# Mutations in an antibody Fv against a death-on-curing toxin

Near the start of this target lies an arginine, exposed on a loop where a binder can reach it with acidic side chains. The target is a death-on-curing family toxin from a type II toxin-antitoxin system of a Chloroflexota bacterium. The binder is an antibody Fv, with a heavy chain (HC) and a light chain (LC).

Target sequence: MTPMRRFPSIETVIQVHADLISQFGGVPGIRDAEALESALLRPWVGDYDGIAAEAAALMEGLFHYRPFYDGNKRTATAIGEIFLQGNGYFIAVDDIFDAFYFFVQ

Starting Fv, the first baseline: VH: EVQLVQSGAEVKKPGESLKISCKGSGYDFTGNEIGWVRQMPGKGLEWMGIIYLSNSETRYSPSFQGQVTISADKSISTAYLQWSSLKASDTAMYYCARALDLLNAFDFWGQGTLVTVSS VL: DIQMTQSPSSLSASVGDRVTITCRASQSIQRWLNWYQQKPGKAPKLLIYAAKYLRSGVPSRFSGSGSGTDFTLTISSLQPEDFATYYCQQDYNNPLTFGQGTKVEVK

Co-folded model of the target and the binder:
Amino acid sequence: MTPMRRFPSIETVIQVHADLISQFGGVPGIRDAEALESALLRPWVGDYDGIAAEAAALMEGLFHYRPFYDGNKRTATAIGEIFLQGNGYFIAVDDIFDAFYFFVQ
Amino acid sequence: EVQLVQSGAEVKKPGESLKISCKGSGYDFTGNEIGWVRQMPGKGLEWMGIIYLSNSETRYSPSFQGQVTISADKSISTAYLQWSSLKASDTAMYYCARALDLLNAFDFWGQGTLVTVSS
Amino acid sequence: DIQMTQSPSSLSASVGDRVTITCRASQSIQRWLNWYQQKPGKAPKLLIYAAKYLRSGVPSRFSGSGSGTDFTLTISSLQPEDFATYYCQQDYNNPLTFGQGTKVEVK
């Protein structure tokens, strides 16, 4: 059975980012709204094979496109975790960002 | 601002029907979920169920399956909790709450609706 | 169903105290544990989600930790507004379940 894929909304990503800035510090706000939209579209518009590749694409966009002033790495990590878990996948690695780094190489 | 505004307190007799409401504003209502939580007097929180507003799918706690109906009217951004026949044991505070997307963490809560059922 | 057990059920504390509340799941829920604060006559308020992420607007004296079955909410220096009941809740599997609550009272 092909699973129905749930992707995070822009509202969710902005909210999680705001939470992370509040918790860990940094300059709040969106630096590049187009970069943010592009990051969220990557798993939709790309030819990614499976949820791990989709998660990697999402996290890469949030990290490398720098849609926010600060907190892009923390946001990418949190959103990647939320995406995988929200779609029923078990996270077996200690740091999902390290697994993500493997895909961007 | 995100707000969930619930209908007012209800005083009912056993056997009567009831439908209480939860109106959302300040966010994309259909892009998020609404859960219902019961709190009996002096007791803790109990998850009753959730409606996924994108497709109107519902999930119920086994303790509440068949006891209540969760529904929504997307055109007025309103979710409902409904009983066909109230019991005295239904006396409680009832909260609606918005689930954070992809998670079932309830980040905004309605003010609660007190339902009192007495003979 | 996943049972959530909080300890203690209640505690008495003074302003300035470090307060620790624990929550244990009957099976692994990974990191999918949320914490709420509820004051009398008010709706619950989300403090922490996914075990460790602090909701914006929640003071930094609140923190969460844990994974698997054992989770902790910590208030590093209790303030007068922190006297309340605290609930954990798992969102790993349906049915969603809450702990029984921990009441933090003034000493």

Residues are numbered sequentially along each chain, not by an antibody scheme. Every structure and every outcome here was calculated; nothing was measured in a laboratory.

The arginine is target R6. In the starting model, HC E33 and HC D101 both formed salt bridges with it. Nearby, HC L102 packed against R6, F7, P8, I82 and G86. The target's acidic residues faced basic ones: E11 met HC R98, E81 met LC R31, and D19 met LC R55. Each variant below was compared with the current baseline, and replaced it only if it was a better predicted binder.

## HC D28E, LC Y49F, LC L54T and LC S56G

HC D28, in CDR-H1, made only slight contact with target E11. LC Y49, in the framework, hydrogen-bonded to D19 and packed against it. In CDR-L2, LC L54 packed on Q23 and LC S56 hydrogen-bonded to D19; both also made backbone hydrogen bonds to those residues.

This variant was a far poorer predicted binder, so the baseline stayed. The model gave no reliable placement from which to read new contacts. Y49F and S56G both removed hydroxyls that had bonded to D19, which may have contributed.

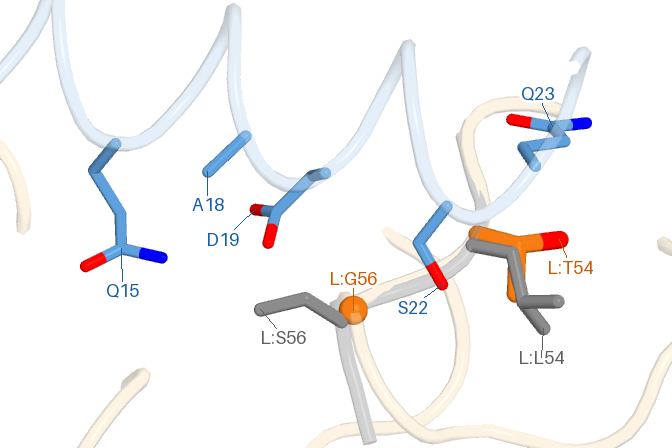
LC S56G and LC L54T, with the old side chains in gray, the new ones in orange and target residues, including D19 and Q23, in blue. The close-ups each come from a single predicted structure, whose polar contacts are dashed; the discussion ignores those that don't recur across predictions.

## HC L103V and LC Y53S

HC L103, in CDR-H3, packed on target I82. LC Y53, in CDR-L2, packed on L20 and A78 and hydrogen-bonded to E81.

The calculation strongly disfavored the pair, and the baseline was kept. Again, no dependable interface emerged. Serine lacks the aromatic ring that had covered L20 and A78, a plausible part of the loss, though L103V came with it.

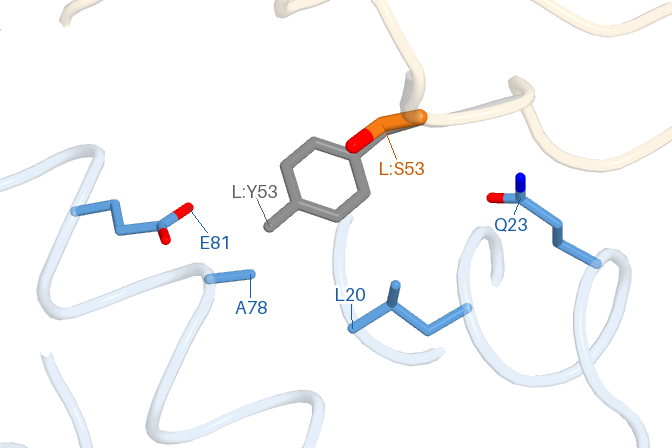
LC Y53S laid onto the earlier design's pose, near target L20, Q23, A78 and E81.

## HC N32I, HC N55P, LC Q30G and LC R31F

HC N32, in CDR-H1, lightly touched target E11, while HC N55, in CDR-H2, had no lasting contact. In CDR-L1, LC Q30 packed on F90 and LC R31 formed a salt bridge with E81.

Far poorer predicted binding followed, leaving the baseline in place. The new contacts could not be read with confidence. Phenylalanine cannot replace arginine's positive charge opposite E81, which probably hurt, but four mutations were made together.

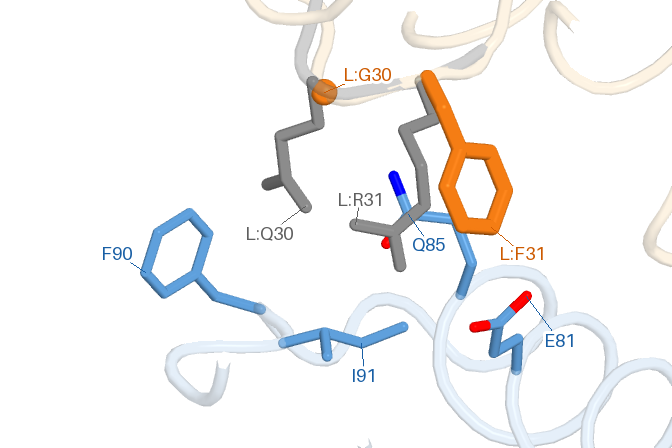
LC R31F and LC Q30G laid onto the earlier design's pose, near target E81, Q85 and F90.

## LC Y49F and LC R55K

LC Y49 hydrogen-bonded to target D19 and packed on it; LC R55, in CDR-L2, made a salt bridge with the same aspartate.

The variant was, by a wide margin, a poorer predicted binder, and the baseline did not change. No trustworthy pose showed what the new residues did. Since lysine keeps the positive charge, the tyrosine's missing hydroxyl is one candidate cause, but the mutations were not separated.

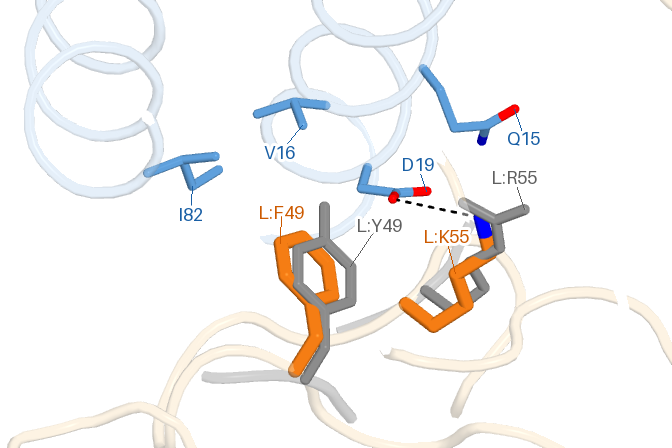
LC Y49F and LC R55K, with target Q15, V16, D19 and I82.

## LC L54N and LC S56Q

Both positions lie in CDR-L2. LC L54 packed on target Q23 and LC S56 hydrogen-bonded to D19, each with a backbone hydrogen bond as well.

The calculation favored this variant, which became the baseline. N54 kept the old contacts and added a side-chain hydrogen bond to Q23. Q56 kept its backbone bond to D19, hydrogen-bonded to Q15 and packed on S22 as well as D19. Longer or more polar side chains probably suited this glutamine-rich surface.

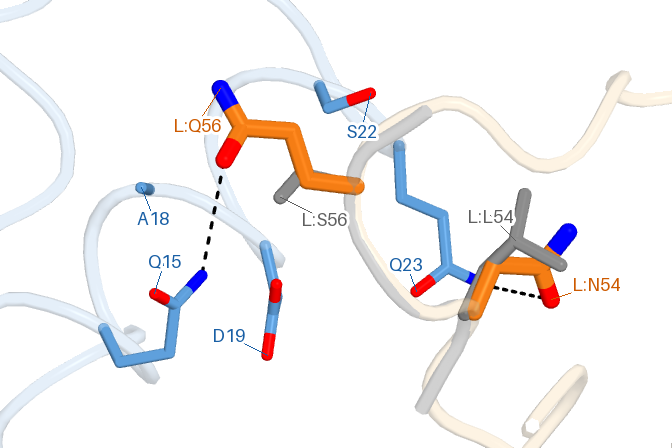
LC S56Q and LC L54N, with target residues including Q15, D19, S22 and Q23.

## HC L102Y and LC N54D

HC L102, in CDR-H3, packed on target R6, P8, I82 and G86. LC N54 held Q23 through both backbone and side-chain hydrogen bonds.

This combination was a far poorer predicted binder; the baseline stood. Y102 actually gained contacts, including hydrogen bonds to N87 and to the backbone of R6 and F83. D54, however, lost the side-chain hydrogen bond to Q23, and HC E33 lost its salt bridge with R6. These losses may matter, but they do not clearly explain so large a drop.

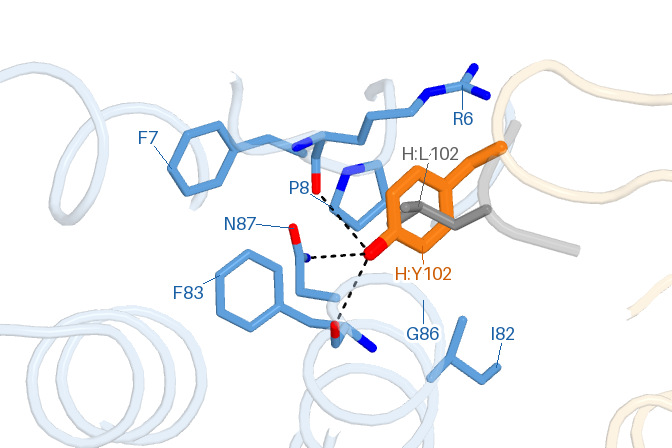
HC L102Y, with target residues including R6, I82, F83 and N87.

## LC K52N and LC Y92H

LC K52, in CDR-L2, made a backbone hydrogen bond to target Q23. LC Y92, in CDR-L3, only grazed Q85.

The variant was a better predicted binder and became the new baseline. N52 preserved the backbone bond, while H92 made both backbone and side-chain hydrogen bonds to Q85. A polar ring facing a polar glutamine is the likelier source of the gain, although K52N was never tested alone.

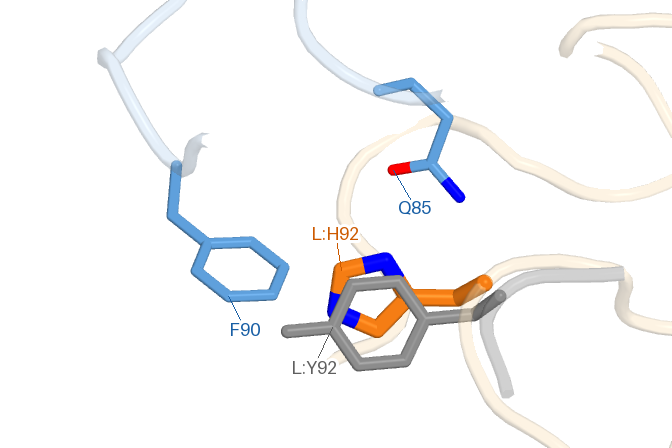
LC Y92H, with target Q85 and F90.

## HC N32D, HC R98S, HC L102F and LC R55D

HC N32 hydrogen-bonded to target E11, and HC R98, in CDR-H3, formed a salt bridge with it. HC L102 packed on R6, F7, P8, I82, F83 and G86. LC R55 bridged to D19 and packed on Q15.

All four together were strongly disfavored by the calculation, so the baseline remained. No new interface could be assigned. Three of the mutations made the binder more negative near target E11 and D19, so charge repulsion is a reasonable suspect.

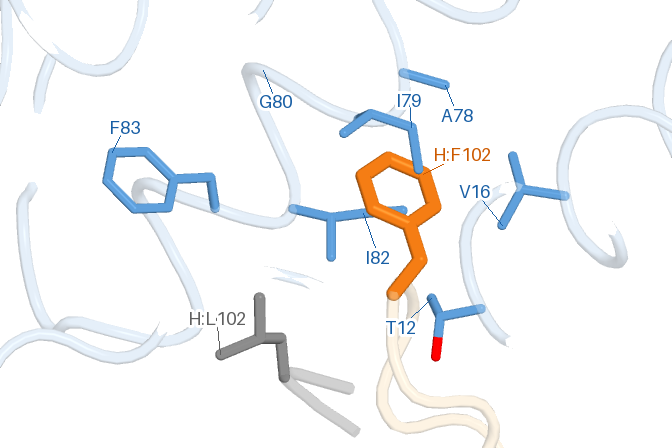
HC L102F laid onto the earlier design's pose, with target residues including V16, A78, I82 and F83.

## HC D28Y and LC Y53F

HC D28 had slight contact with target E11; LC Y53 now packed on L20 and A78, without its earlier hydrogen bond to E81.

Predicted binding was essentially unchanged, and the baseline was retained. Y28 made no steady contact, while F53 packed on the same two residues as before. Keeping the aromatic ring probably mattered more at position 53 than keeping the hydroxyl.

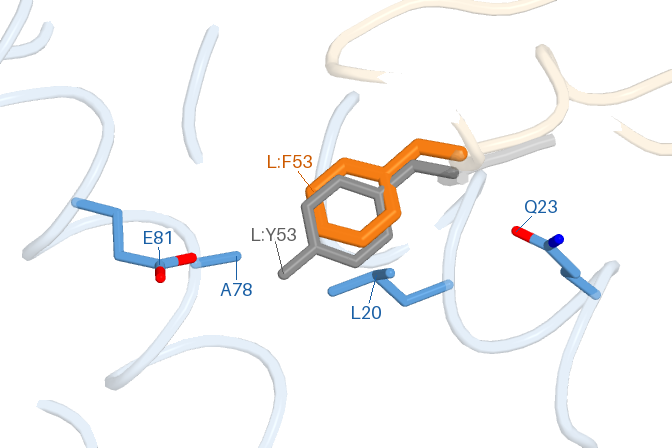
LC Y53F, with target L20, Q23, A78 and E81.

## HC L102I, HC L103T, LC Y53R and LC N54A

HC L102 covered target R6, F7, P8, I82, F83 and G86, and HC L103 packed on I82. LC Y53 packed on L20 and A78; LC N54 hydrogen-bonded to Q23.

The calculation rated this variant far below the baseline, which stayed. I102 lost P8 and F83, T103 still met I82, and R53 gained a salt bridge with E81 but lost L20. A54 kept only its backbone bond and packing at Q23. Losing asparagine's polar side chain may have contributed, but the drop cannot be assigned to one mutation.

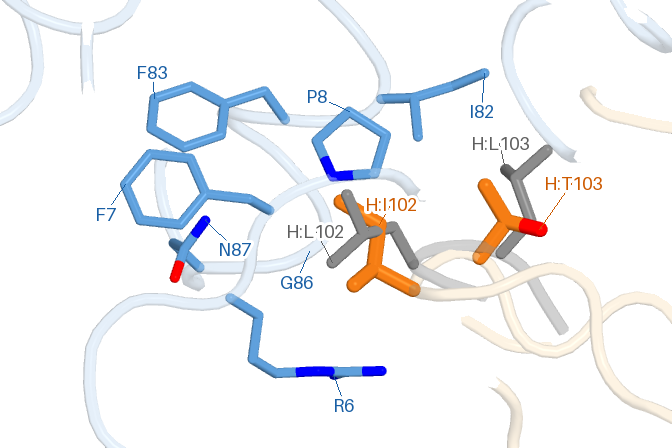
HC L102I and HC L103T, with target residues including R6, P8, I82 and F83.

## LC W32H and LC Y53L

LC W32, in CDR-L1, packed on target E81, I82 and Q85 and hydrogen-bonded to Q85. LC Y53 packed on L20 and A78.

This was a poorer predicted binder, and the baseline held. H32 kept the hydrogen bond to Q85 and reached F90, but no longer packed on E81 or I82. L53 made only marginal contact. Less aromatic surface at both positions is a likely reason.

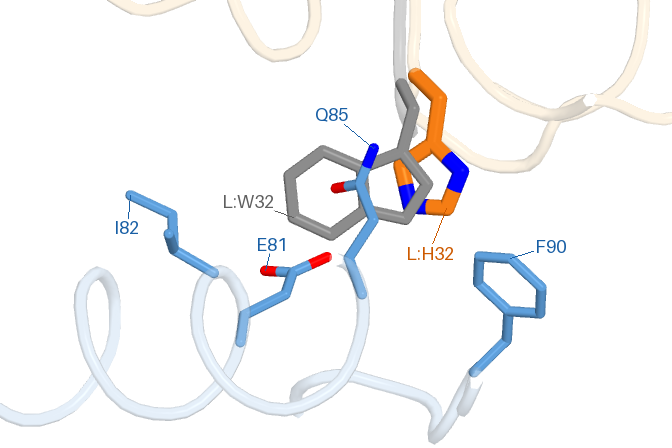
LC W32H, with target E81, I82, Q85 and F90.

## LC W32H and LC Y49Q

LC W32 made the same contacts with target E81, I82 and Q85; LC Y49 hydrogen-bonded to D19 and packed on it.

Predicted binding fell severely, so the baseline was unchanged. The interface was too uncertain to describe. Glutamine can still hydrogen-bond, but it lacks tyrosine's ring; that loss, alongside the smaller ring at position 32, may be to blame.

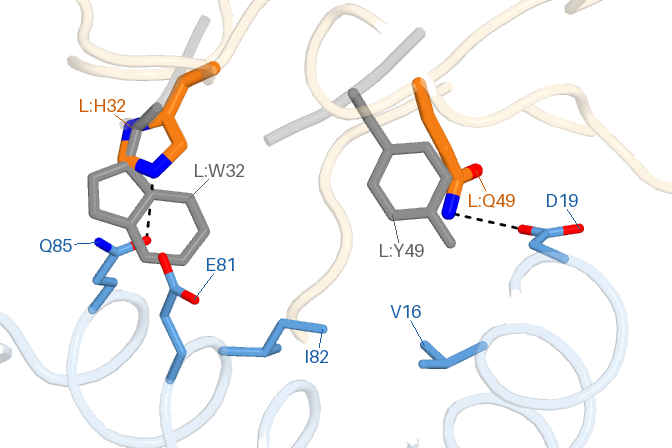
LC W32H and LC Y49Q, with target V16, D19, E81, I82 and Q85.

## HC L102V and LC R31K

HC L102 packed broadly on the target from R6 to G86, and LC R31 formed a salt bridge with E81.

The calculation disfavored the variant, and the baseline carried on. K31 preserved the salt bridge. V102 gained a backbone hydrogen bond to R6 but lost contact with F7, P8 and F83. Elsewhere, HC N32 lost its hydrogen bond to E11. The contacts alone do not settle which change mattered.

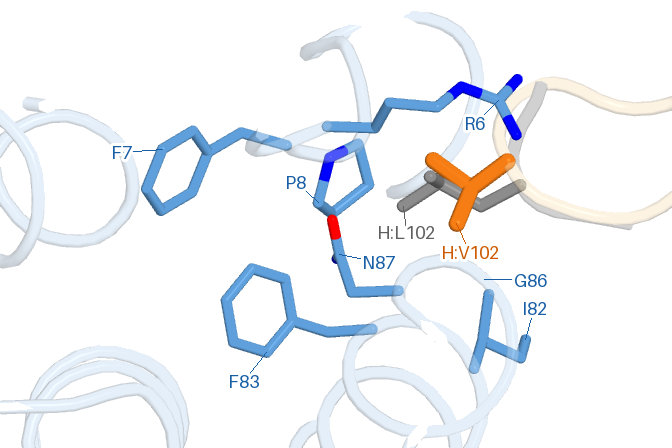
HC L102V, with target residues including R6, F7, P8, I82 and F83.

## HC E33S, HC L102P, HC D107N and LC Y53W

HC E33 formed a salt bridge with target R6, and HC L102 packed across R6, F7, P8, I82, F83 and G86. HC D107, in CDR-H3, had no steady contact. LC Y53 packed on L20 and A78.

This variant was a better predicted binder and became the baseline. S33 touched nothing steadily, but HC D101 now formed a salt bridge with R6. P102 made a backbone hydrogen bond to R6 and packed on R6, P8, I82 and G86; N107 barely met Q15. W53 kept L20 and A78 and added I82. Its larger aromatic surface may have helped, though the gain belongs to the group.

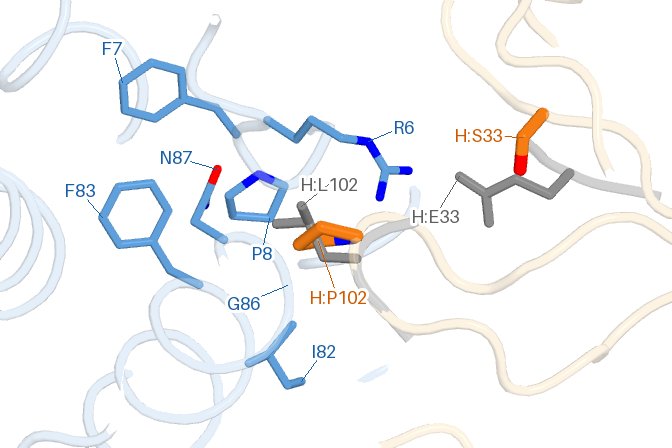
HC L102P and HC E33S, with target residues including R6, P8, I82 and G86.

## HC P102Y and LC R55K

HC P102 made a backbone hydrogen bond to target R6 and packed on R6, P8, I82 and G86. LC R55 now had only slight contact with D19.

The result was a poorer predicted binder, so the baseline survived. Y102 added F7 and side-chain hydrogen bonds to the backbone of R6 and F7, while K55 formed a salt bridge with D19. Yet HC D101 lost its salt bridge with R6, which may have outweighed those gains.

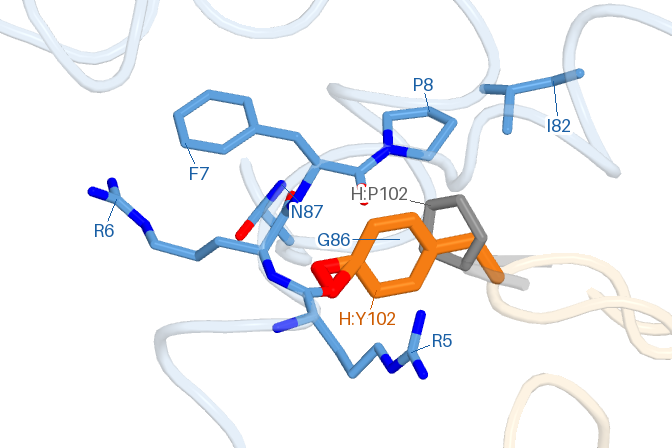
HC P102Y, with target residues including R6, F7, P8, I82 and G86.

## The final design

The best design overall was the variant carrying HC E33S, L102P and D107N with LC K52N, Y53W, L54N, S56Q and Y92H. It was a far better predicted binder than the starting Fv.

Final Fv: VH: EVQLVQSGAEVKKPGESLKISCKGSGYDFTGNSIGWVRQMPGKGLEWMGIIYLSNSETRYSPSFQGQVTISADKSISTAYLQWSSLKASDTAMYYCARALDPLNAFNFWGQGTLVTVSS VL: DIQMTQSPSSLSASVGDRVTITCRASQSIQRWLNWYQQKPGKAPKLLIYAANWNRQGVPSRFSGSGSGTDFTLTISSLQPEDFATYYCQQDHNNPLTFGQGTKVEVK

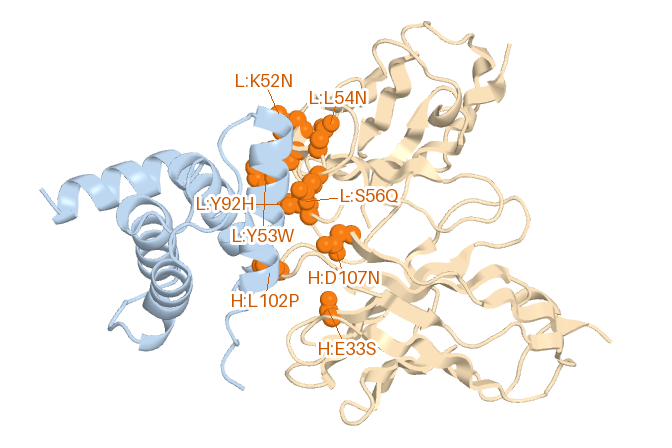
The whole final complex, with the target in pale blue, the binder in pale orange and the side chains that differ from the start as orange spheres.

## What this target wants from a binder

The predictions favor opposite charges around the site: an acid at HC 101 for target R6, and basic residues at HC 98 for E11 and LC 31 for E81. At LC 55, neither lysine nor aspartate appeared in a successful variant, so arginine is the safer choice.

Aromatic side chains are favored at LC 32, 49 and 53. Tyrosine at LC 49 reaches D19, and both phenylalanine and glutamine there came with large losses. At LC 53, tryptophan joined a gain and phenylalanine was neutral, whereas serine, arginine and leucine accompanied losses.

Polar side chains suit the glutamines: asparagine at LC 54 for Q23, glutamine at LC 56 for D19 and its neighbors, and histidine at LC 92 for Q85. At HC 102, proline is favored over the tyrosine, phenylalanine, isoleucine and valine tried, and leucine at HC 103 is worth keeping. These preferences remain tentative, because every variant combined several mutations. The predictions advise against placing acids near E11 or D19, and against judging a mutation by its number of contacts alone.